# Editing a nanobody against a bacterial growth inhibitor

Target, a growth inhibitor from bacteria: MTSITIYDAGDLVLVAFPHTVGTVATYRPALVIVDNGDSDVLLARVTTQIHQSPYDILISDWRGAGLLAPSVLRLHKLATLEKSLVRRRLGSLQRIDRSSVSEAFGRMLGNW

Starting nanobody, numbered sequentially along its chain: EVQLVESGGGLVQAGGSLRLSCVASGINIGTDTMAWYRQPPGNERDWVATIFGSQLFYADSVKGRFTVSRDNAKNTLYLQMNSLEPEDTATYYCWDYKTYIWGQGTLVTVSS

Every structure and binding outcome here comes from computational prediction, and none has been measured.

## Y100->D

The binder edit Y100->D, in CDR3, is expected to reduce affinity sharply. In the starting design, the tyrosine ring lies against target L14, Y27 and L68, a patch of aliphatic and aromatic side chains. With aspartate there, the nanobody cannot be placed on the target with confidence.

Aspartate is short and charged, so it probably leaves this patch uncovered while being costly to take out of water. The starting design remains the running best.

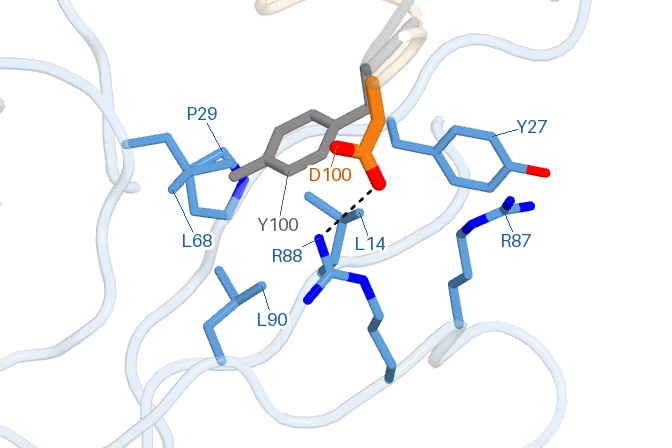
Binder Y100->D near target L14, Y27 and L68, with the old side chain in gray, the new one in orange and target residues in blue. In every panel, a dashed line is a polar contact in that particular model; the text follows the consensus of the predictions, so the two can differ.

## L56->T

With L56->T in the binder's CDR2, the mutant ranks worse than the running best. L56 has no consistent contact with the target, yet the threonine version lacks a reliable bound pose.

The contacts do not explain this result. Leucine may help shape the loop next to binder F57, which does touch the target, but that is only an inference. L56 stays.

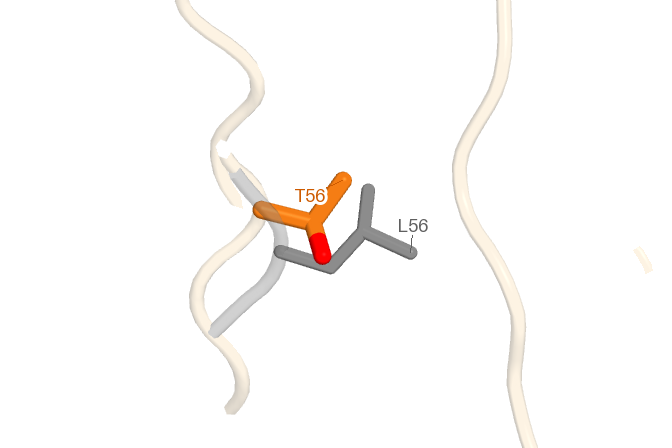
Binder L56->T, with no target residue near enough to be drawn.

## K98->G

The modelled interaction gets weaker with K98->G in CDR3. Binder K98 rests against target T26, and its backbone forms a hydrogen bond with the backbone of target Y27. Where the glycine mutant would sit is uncertain.

Glycine can make the same backbone bond in principle, but it has no side chain and allows many more conformations. The edit may therefore both remove packing and loosen the segment that pairs with the target's strand. It is not carried forward.

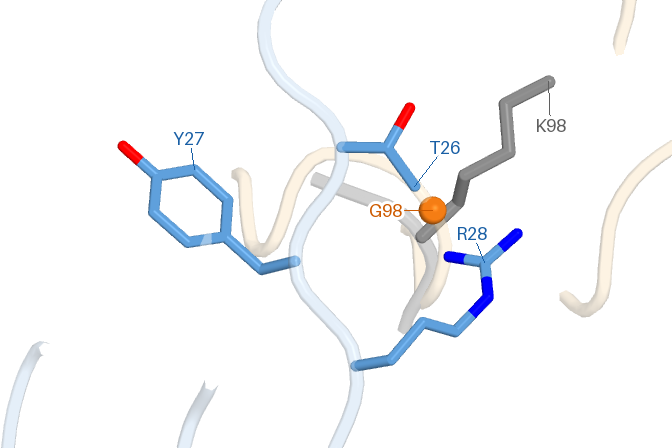
Binder K98->G beside target T26, Y27 and R28.

## T33->Y

The CDR1 mutant T33->Y ranks far worse than the running best. Binder T33 both touches target T48 and hydrogen bonds to it, whereas the tyrosine version yields no dependable complex.

Both residues have a hydroxyl, but threonine holds it close to the backbone and tyrosine holds it at the far end of a rigid ring. The ring likely crowds the site and carries the hydroxyl past its partner. The binder keeps T33.

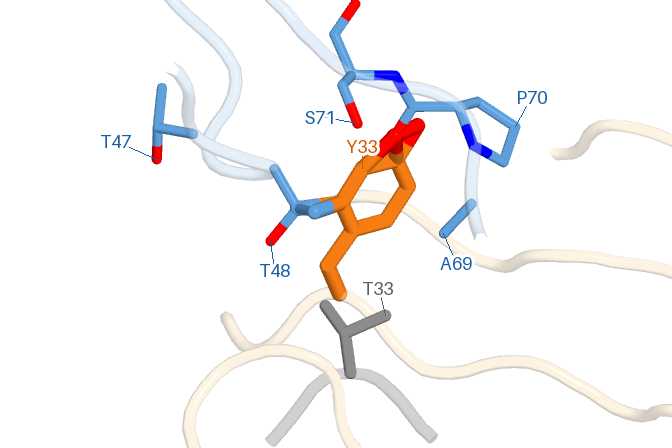
Binder T33->Y with target T47, T48, A69, P70 and S71.

## Y97->R

Y97->R, in CDR3, makes the modelled interaction much weaker. The binder's tyrosine sits against target P29 and T48, and once arginine replaces it, no trustworthy pose emerges.

An aromatic face is a good partner for a proline ring and a threonine methyl group. Arginine has ample reach, but its flexible chain and charged tip are presumably a poor substitute for that face. The running best is unchanged.

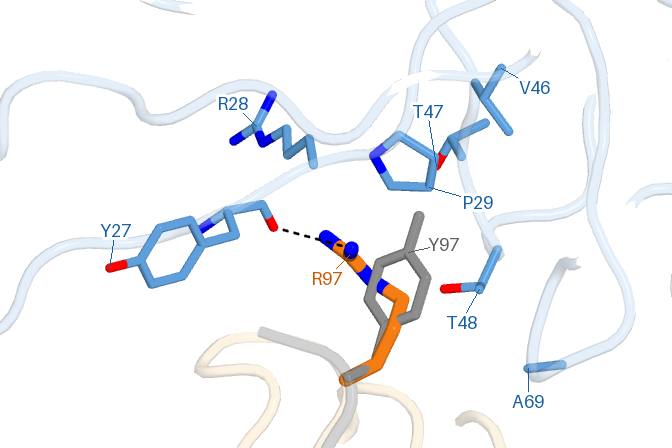
Binder Y97->R among target residues including P29, V46, T47 and T48.

## Q55->R

The CDR2 edit Q55->R is expected to enhance affinity. Binder Q55 only grazes target I50, while R55 makes a fuller contact with it.

Isoleucine offers no charge to pair with, so the gain may come from arginine's length, which lets it lay more of its side chain along a nonpolar neighbour. This mutant becomes the running best, and R55 is carried forward.

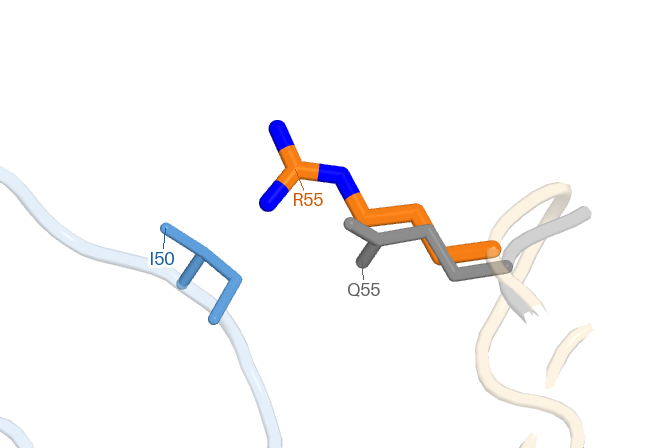
Binder Q55->R next to target I50.

## F57->Q

Made on the new running best, F57->Q in CDR2 ranks far worse. Binder F57 lies against target P70, and glutamine still reaches that proline. Elsewhere, however, binder F52 loses its contact with target T48.

A contact can persist and still be of lower quality. A flexible, polar amide probably covers proline less well than a flat ring does, and the change at binder F52 suggests that F57 also helps seat the rest of CDR2. The edit is dropped.

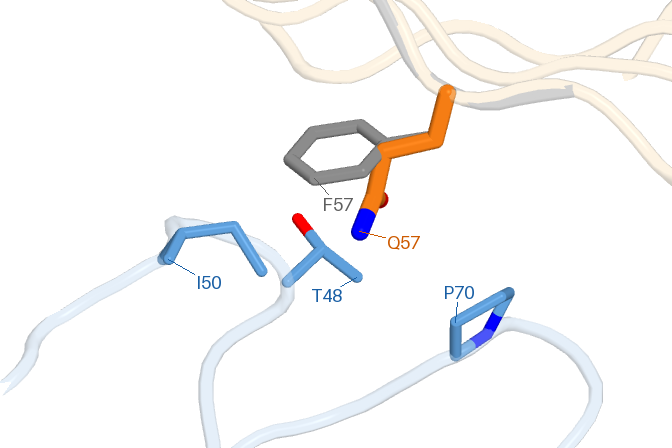
Binder F57->Q near target T48, I50 and P70, with the old binder overlaid on the new pose.

## N28->I

With N28->I in CDR1, the modelled interaction gets stronger. Neither asparagine nor isoleucine at this binder position holds a lasting contact with the target, so the contacts offer no explanation.

Isoleucine branches near the backbone and favors different conformations from asparagine, which makes an indirect effect on loop shape possible. The mutant becomes the running best, now carrying I28 and R55.

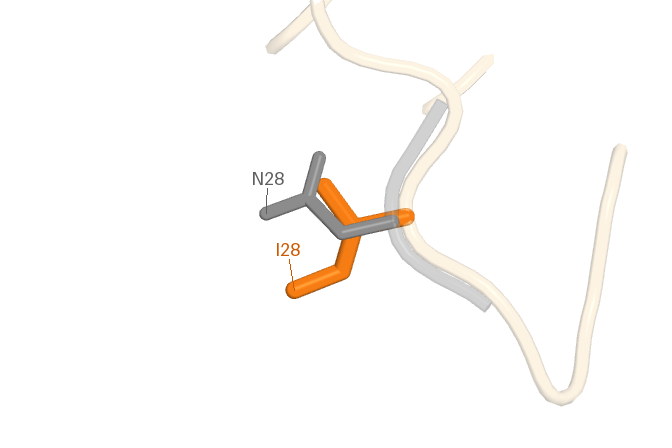
Binder N28->I, with no target residue within drawing range.

## F52->Y

F52->Y, in CDR2, ranks about the same as the running best. Binder F52 touches target T48 and Q49, and tyrosine keeps only the contact with Q49.

The added hydroxyl finds no hydrogen bond to the target, and giving up the contact with target T48 carries no evident cost. This suggests that the exact fit of a ring matters little here. The running best retains F52.

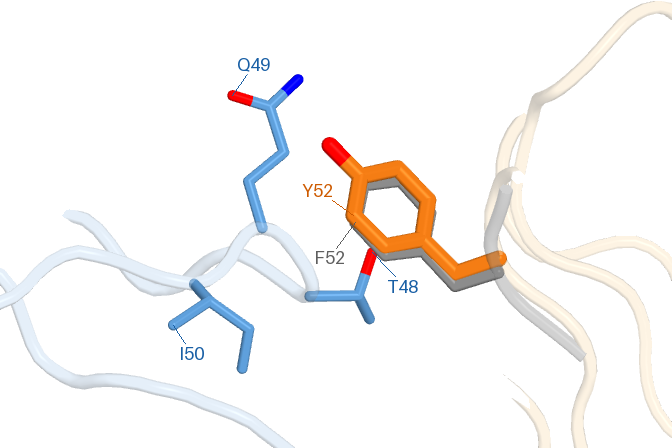
Binder F52->Y alongside target T48, Q49 and I50.

## Y100->L

The modelled interaction becomes far weaker with the CDR3 edit Y100->L. Binder Y100 spans target L14, Y27 and L68, but the leucine mutant has no convincing placement on the target.

Unlike aspartate, leucine is nonpolar, so an unwelcome charge cannot account for both results. Both edits remove the broad aromatic side chain, and the patch seems to need its reach and flat shape. Y100 is kept.

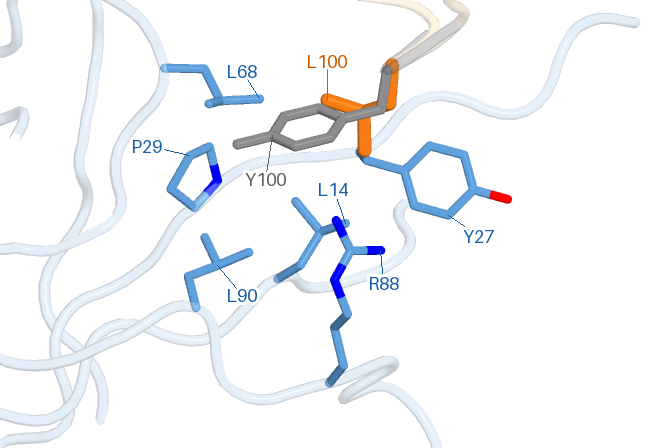
Binder Y100->L, overlaid on the earlier design's pose, near target L14, Y27, P29 and L68.

## Y97->H

Y97->H in CDR3 is expected to reduce affinity. The binder's histidine still meets target T48, but it loses the contact that tyrosine makes with target P29.

The setback is smaller than with arginine. Histidine preserves a flat ring, which may be enough to fill part of the site, though it is smaller and more polar than tyrosine and apparently cannot cover the proline too. The running best stands.

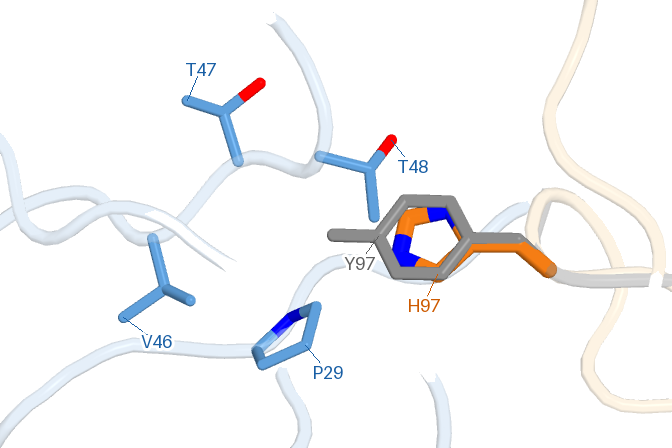
Binder Y97->H with target P29, V46, T47 and T48.

## I27->L

Predicted affinity is essentially unchanged by I27->L in CDR1. In the running best, binder I27 leans on target V24, while leucine makes no regular contact with the target.

The two side chains have the same size and differ in where they branch. Since the contact disappears without a clear penalty, it probably contributes little. The edit is not adopted.

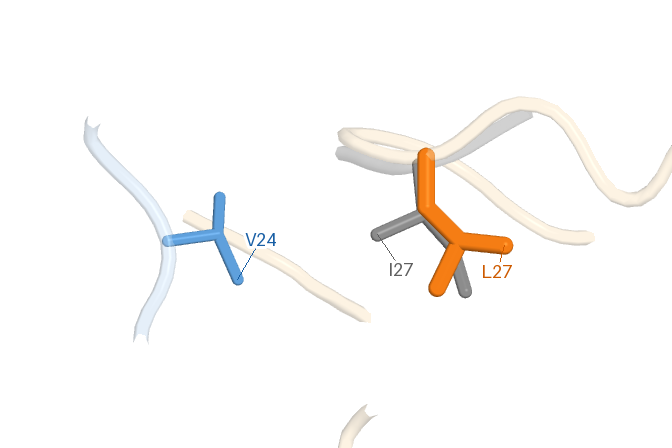
Binder I27->L beside target V24.

## Y97->L

The mutant with Y97->L in CDR3 ranks far below the running best. In place of a complex with binder Y97 against target P29 and T48, the prediction gives no reliable arrangement.

Taken together, the edits at this position point to shape. Charged arginine and nonpolar leucine both fare very badly in the predictions, while aromatic histidine loses less. A flat ring large enough to reach target P29 appears to be the preference, and Y97 stays.

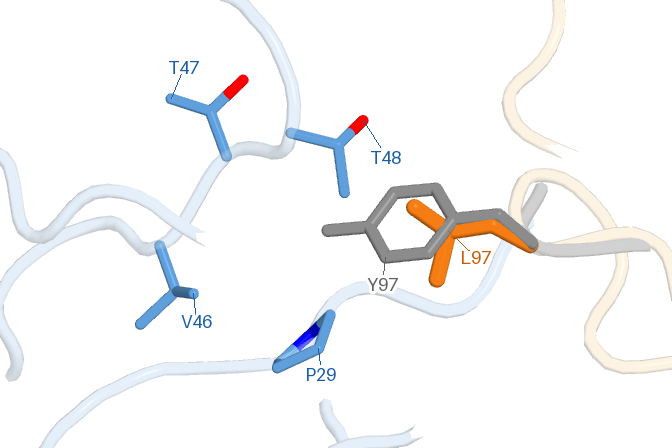
Binder Y97->L near target P29, V46, T47 and T48.

## F52->T

The CDR2 edit F52->T strengthens the modelled interaction. Binder F52 touches target T48 and Q49, whereas the smaller threonine rests against T48 alone.

The contacts alone do not explain the gain. A compact side chain may let the loop settle more comfortably around target T48, which would fit the lack of improvement from swapping one large ring for another in F52->Y. T52 joins I28 and R55 in the new running best.

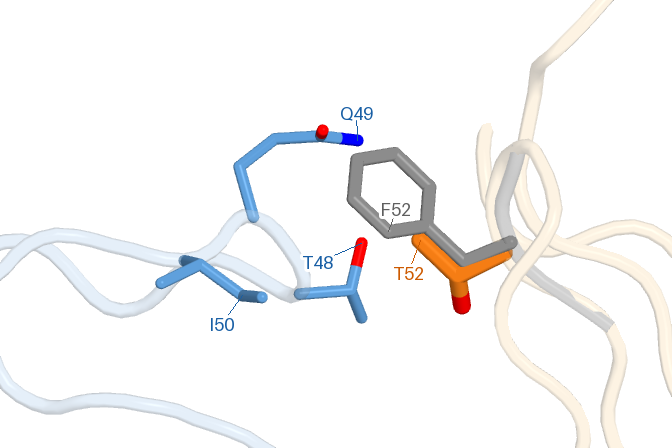
Binder F52->T with target T48, Q49 and I50.

## T50->N

T50->N, also in CDR2, ranks worse than the running best. Binder T50 sits against target P70, which asparagine merely brushes. Binder T52 picks up a contact with target Q49, but this does not make up the difference.

Threonine has a methyl group that suits proline's nonpolar ring, and asparagine's polar amide is probably a poorer match. The binder keeps T50.

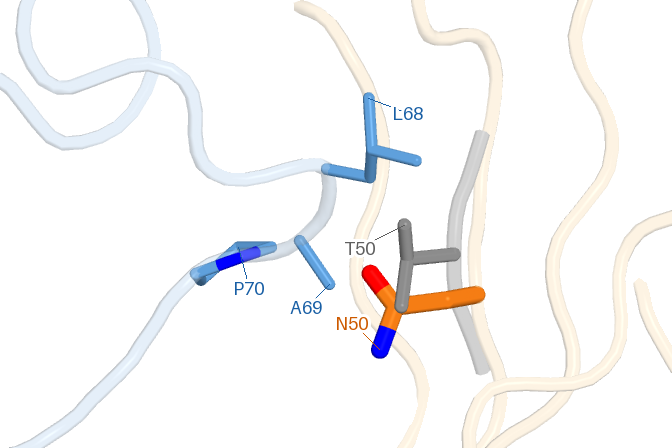
Binder T50->N near target L68, A69 and P70.

## W95->F

W95->F in CDR3 is expected to reduce affinity greatly. Both rings touch target L68, and the mutant even adds contacts, between binder W47 and target P70 and between binder Y97 and target A69.

These contacts do not account for so large a loss. One possibility is that the smaller ring leaves space that neighbouring residues shift to fill, so the new contacts would reflect a disturbed fit. W95 remains in the running best.

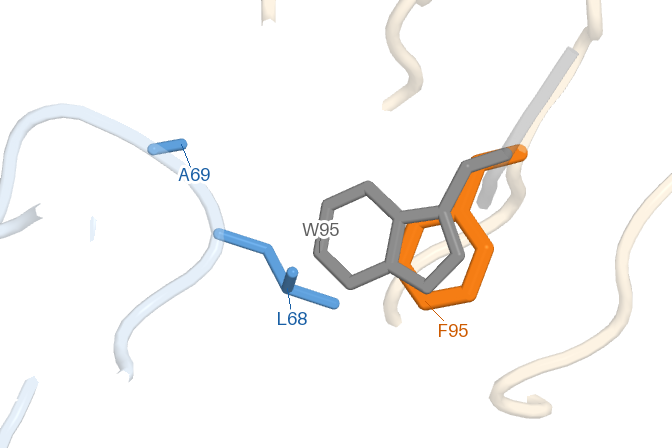
Binder W95->F next to target L68 and A69.

## R55->Q

The reversal R55->Q in CDR2 leaves the modelled interaction about as strong as before. In the running best, binder R55 lies along target I50 and now also hydrogen bonds to the backbone of target T48. Glutamine lacks that bond and only skims I50, while binder W47 gains a contact with target P70.

Arginine improves the ranking of the starting design, yet it seems dispensable with binder I28 and T52 present. Its value apparently depends on its surroundings, although no mutant shows which of those edits makes the difference. The running best keeps R55.

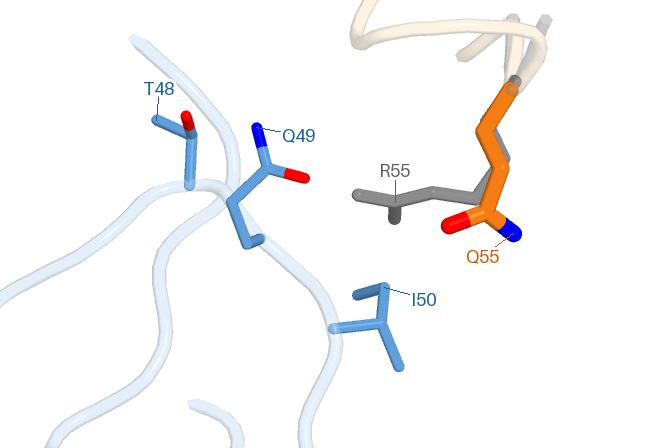
Binder R55->Q beside target T48, Q49 and I50.

## G26->A

With G26->A in CDR1, the mutant ranks level with the running best. Binder G26 makes only glancing contact with target V24, and alanine has no persistent partner on the target.

As with I27->L, losing a contact between this part of CDR1 and target V24 seems to matter little. The edit is not carried forward.

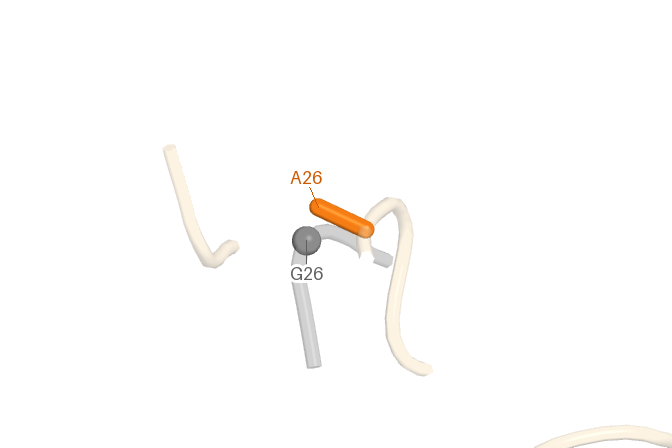
Binder G26->A, with no target residue close enough to appear.

## The final design: N28->I, F52->T and Q55->R

The best design overall carries N28->I, F52->T and Q55->R. It ranks far better than the starting nanobody, and its interface is predicted with confidence.

Final nanobody: EVQLVESGGGLVQAGGSLRLSCVASGIIIGTDTMAWYRQPPGNERDWVATITGSRLFYADSVKGRFTVSRDNAKNTLYLQMNSLEPEDTATYYCWDYKTYIWGQGTLVTVSS

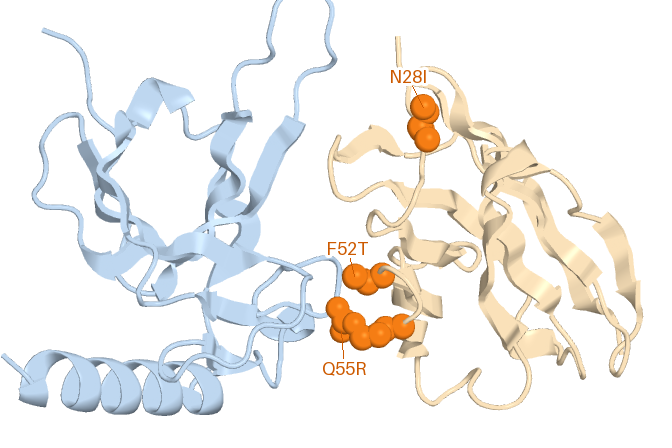
The whole final complex, with the target in pale blue, the binder in pale orange and the side chains from N28->I, F52->T and Q55->R as orange spheres.

## What the predictions favor against this target

The predictions favor large aromatic side chains on the target's nonpolar surfaces. In CDR3, these are binder W95 on target L68, binder Y97 on target P29 and T48, and binder Y100 across target L14, Y27 and L68. In CDR2, binder F57 covers target P70. Every replacement tried at these positions is expected to reduce affinity, including the smaller rings.

Around target T48 and P70, the predictions favor compact threonines at binder positions 33, 50 and 52. They also prefer lysine to glycine at binder position 98, where the backbone pairs with target Y27. Binder R55 reaches target I50, but its predicted benefit depends on context. Away from direct contact, binder I28 and L56 rank above the polar alternatives, while binder positions 26 and 27 tolerate the conservative edits tried.

The framework also takes part in the modelled interface. Binder V2 touches target V24, binder Y37 hydrogen bonds to the backbone of target L68, binder D46 forms a salt bridge with target R63, and binder W47 lies against target W62 and R63. No mutant tests how much these matter.

The predictions argue against shrinking or removing the rings at binder positions 57, 95, 97 and 100, and against a bulky ring at 33, an amide at 50 or glycine at 98. They favor a binder that keeps broad rings on the target's leucines and prolines and brings small side chains up beside target T48.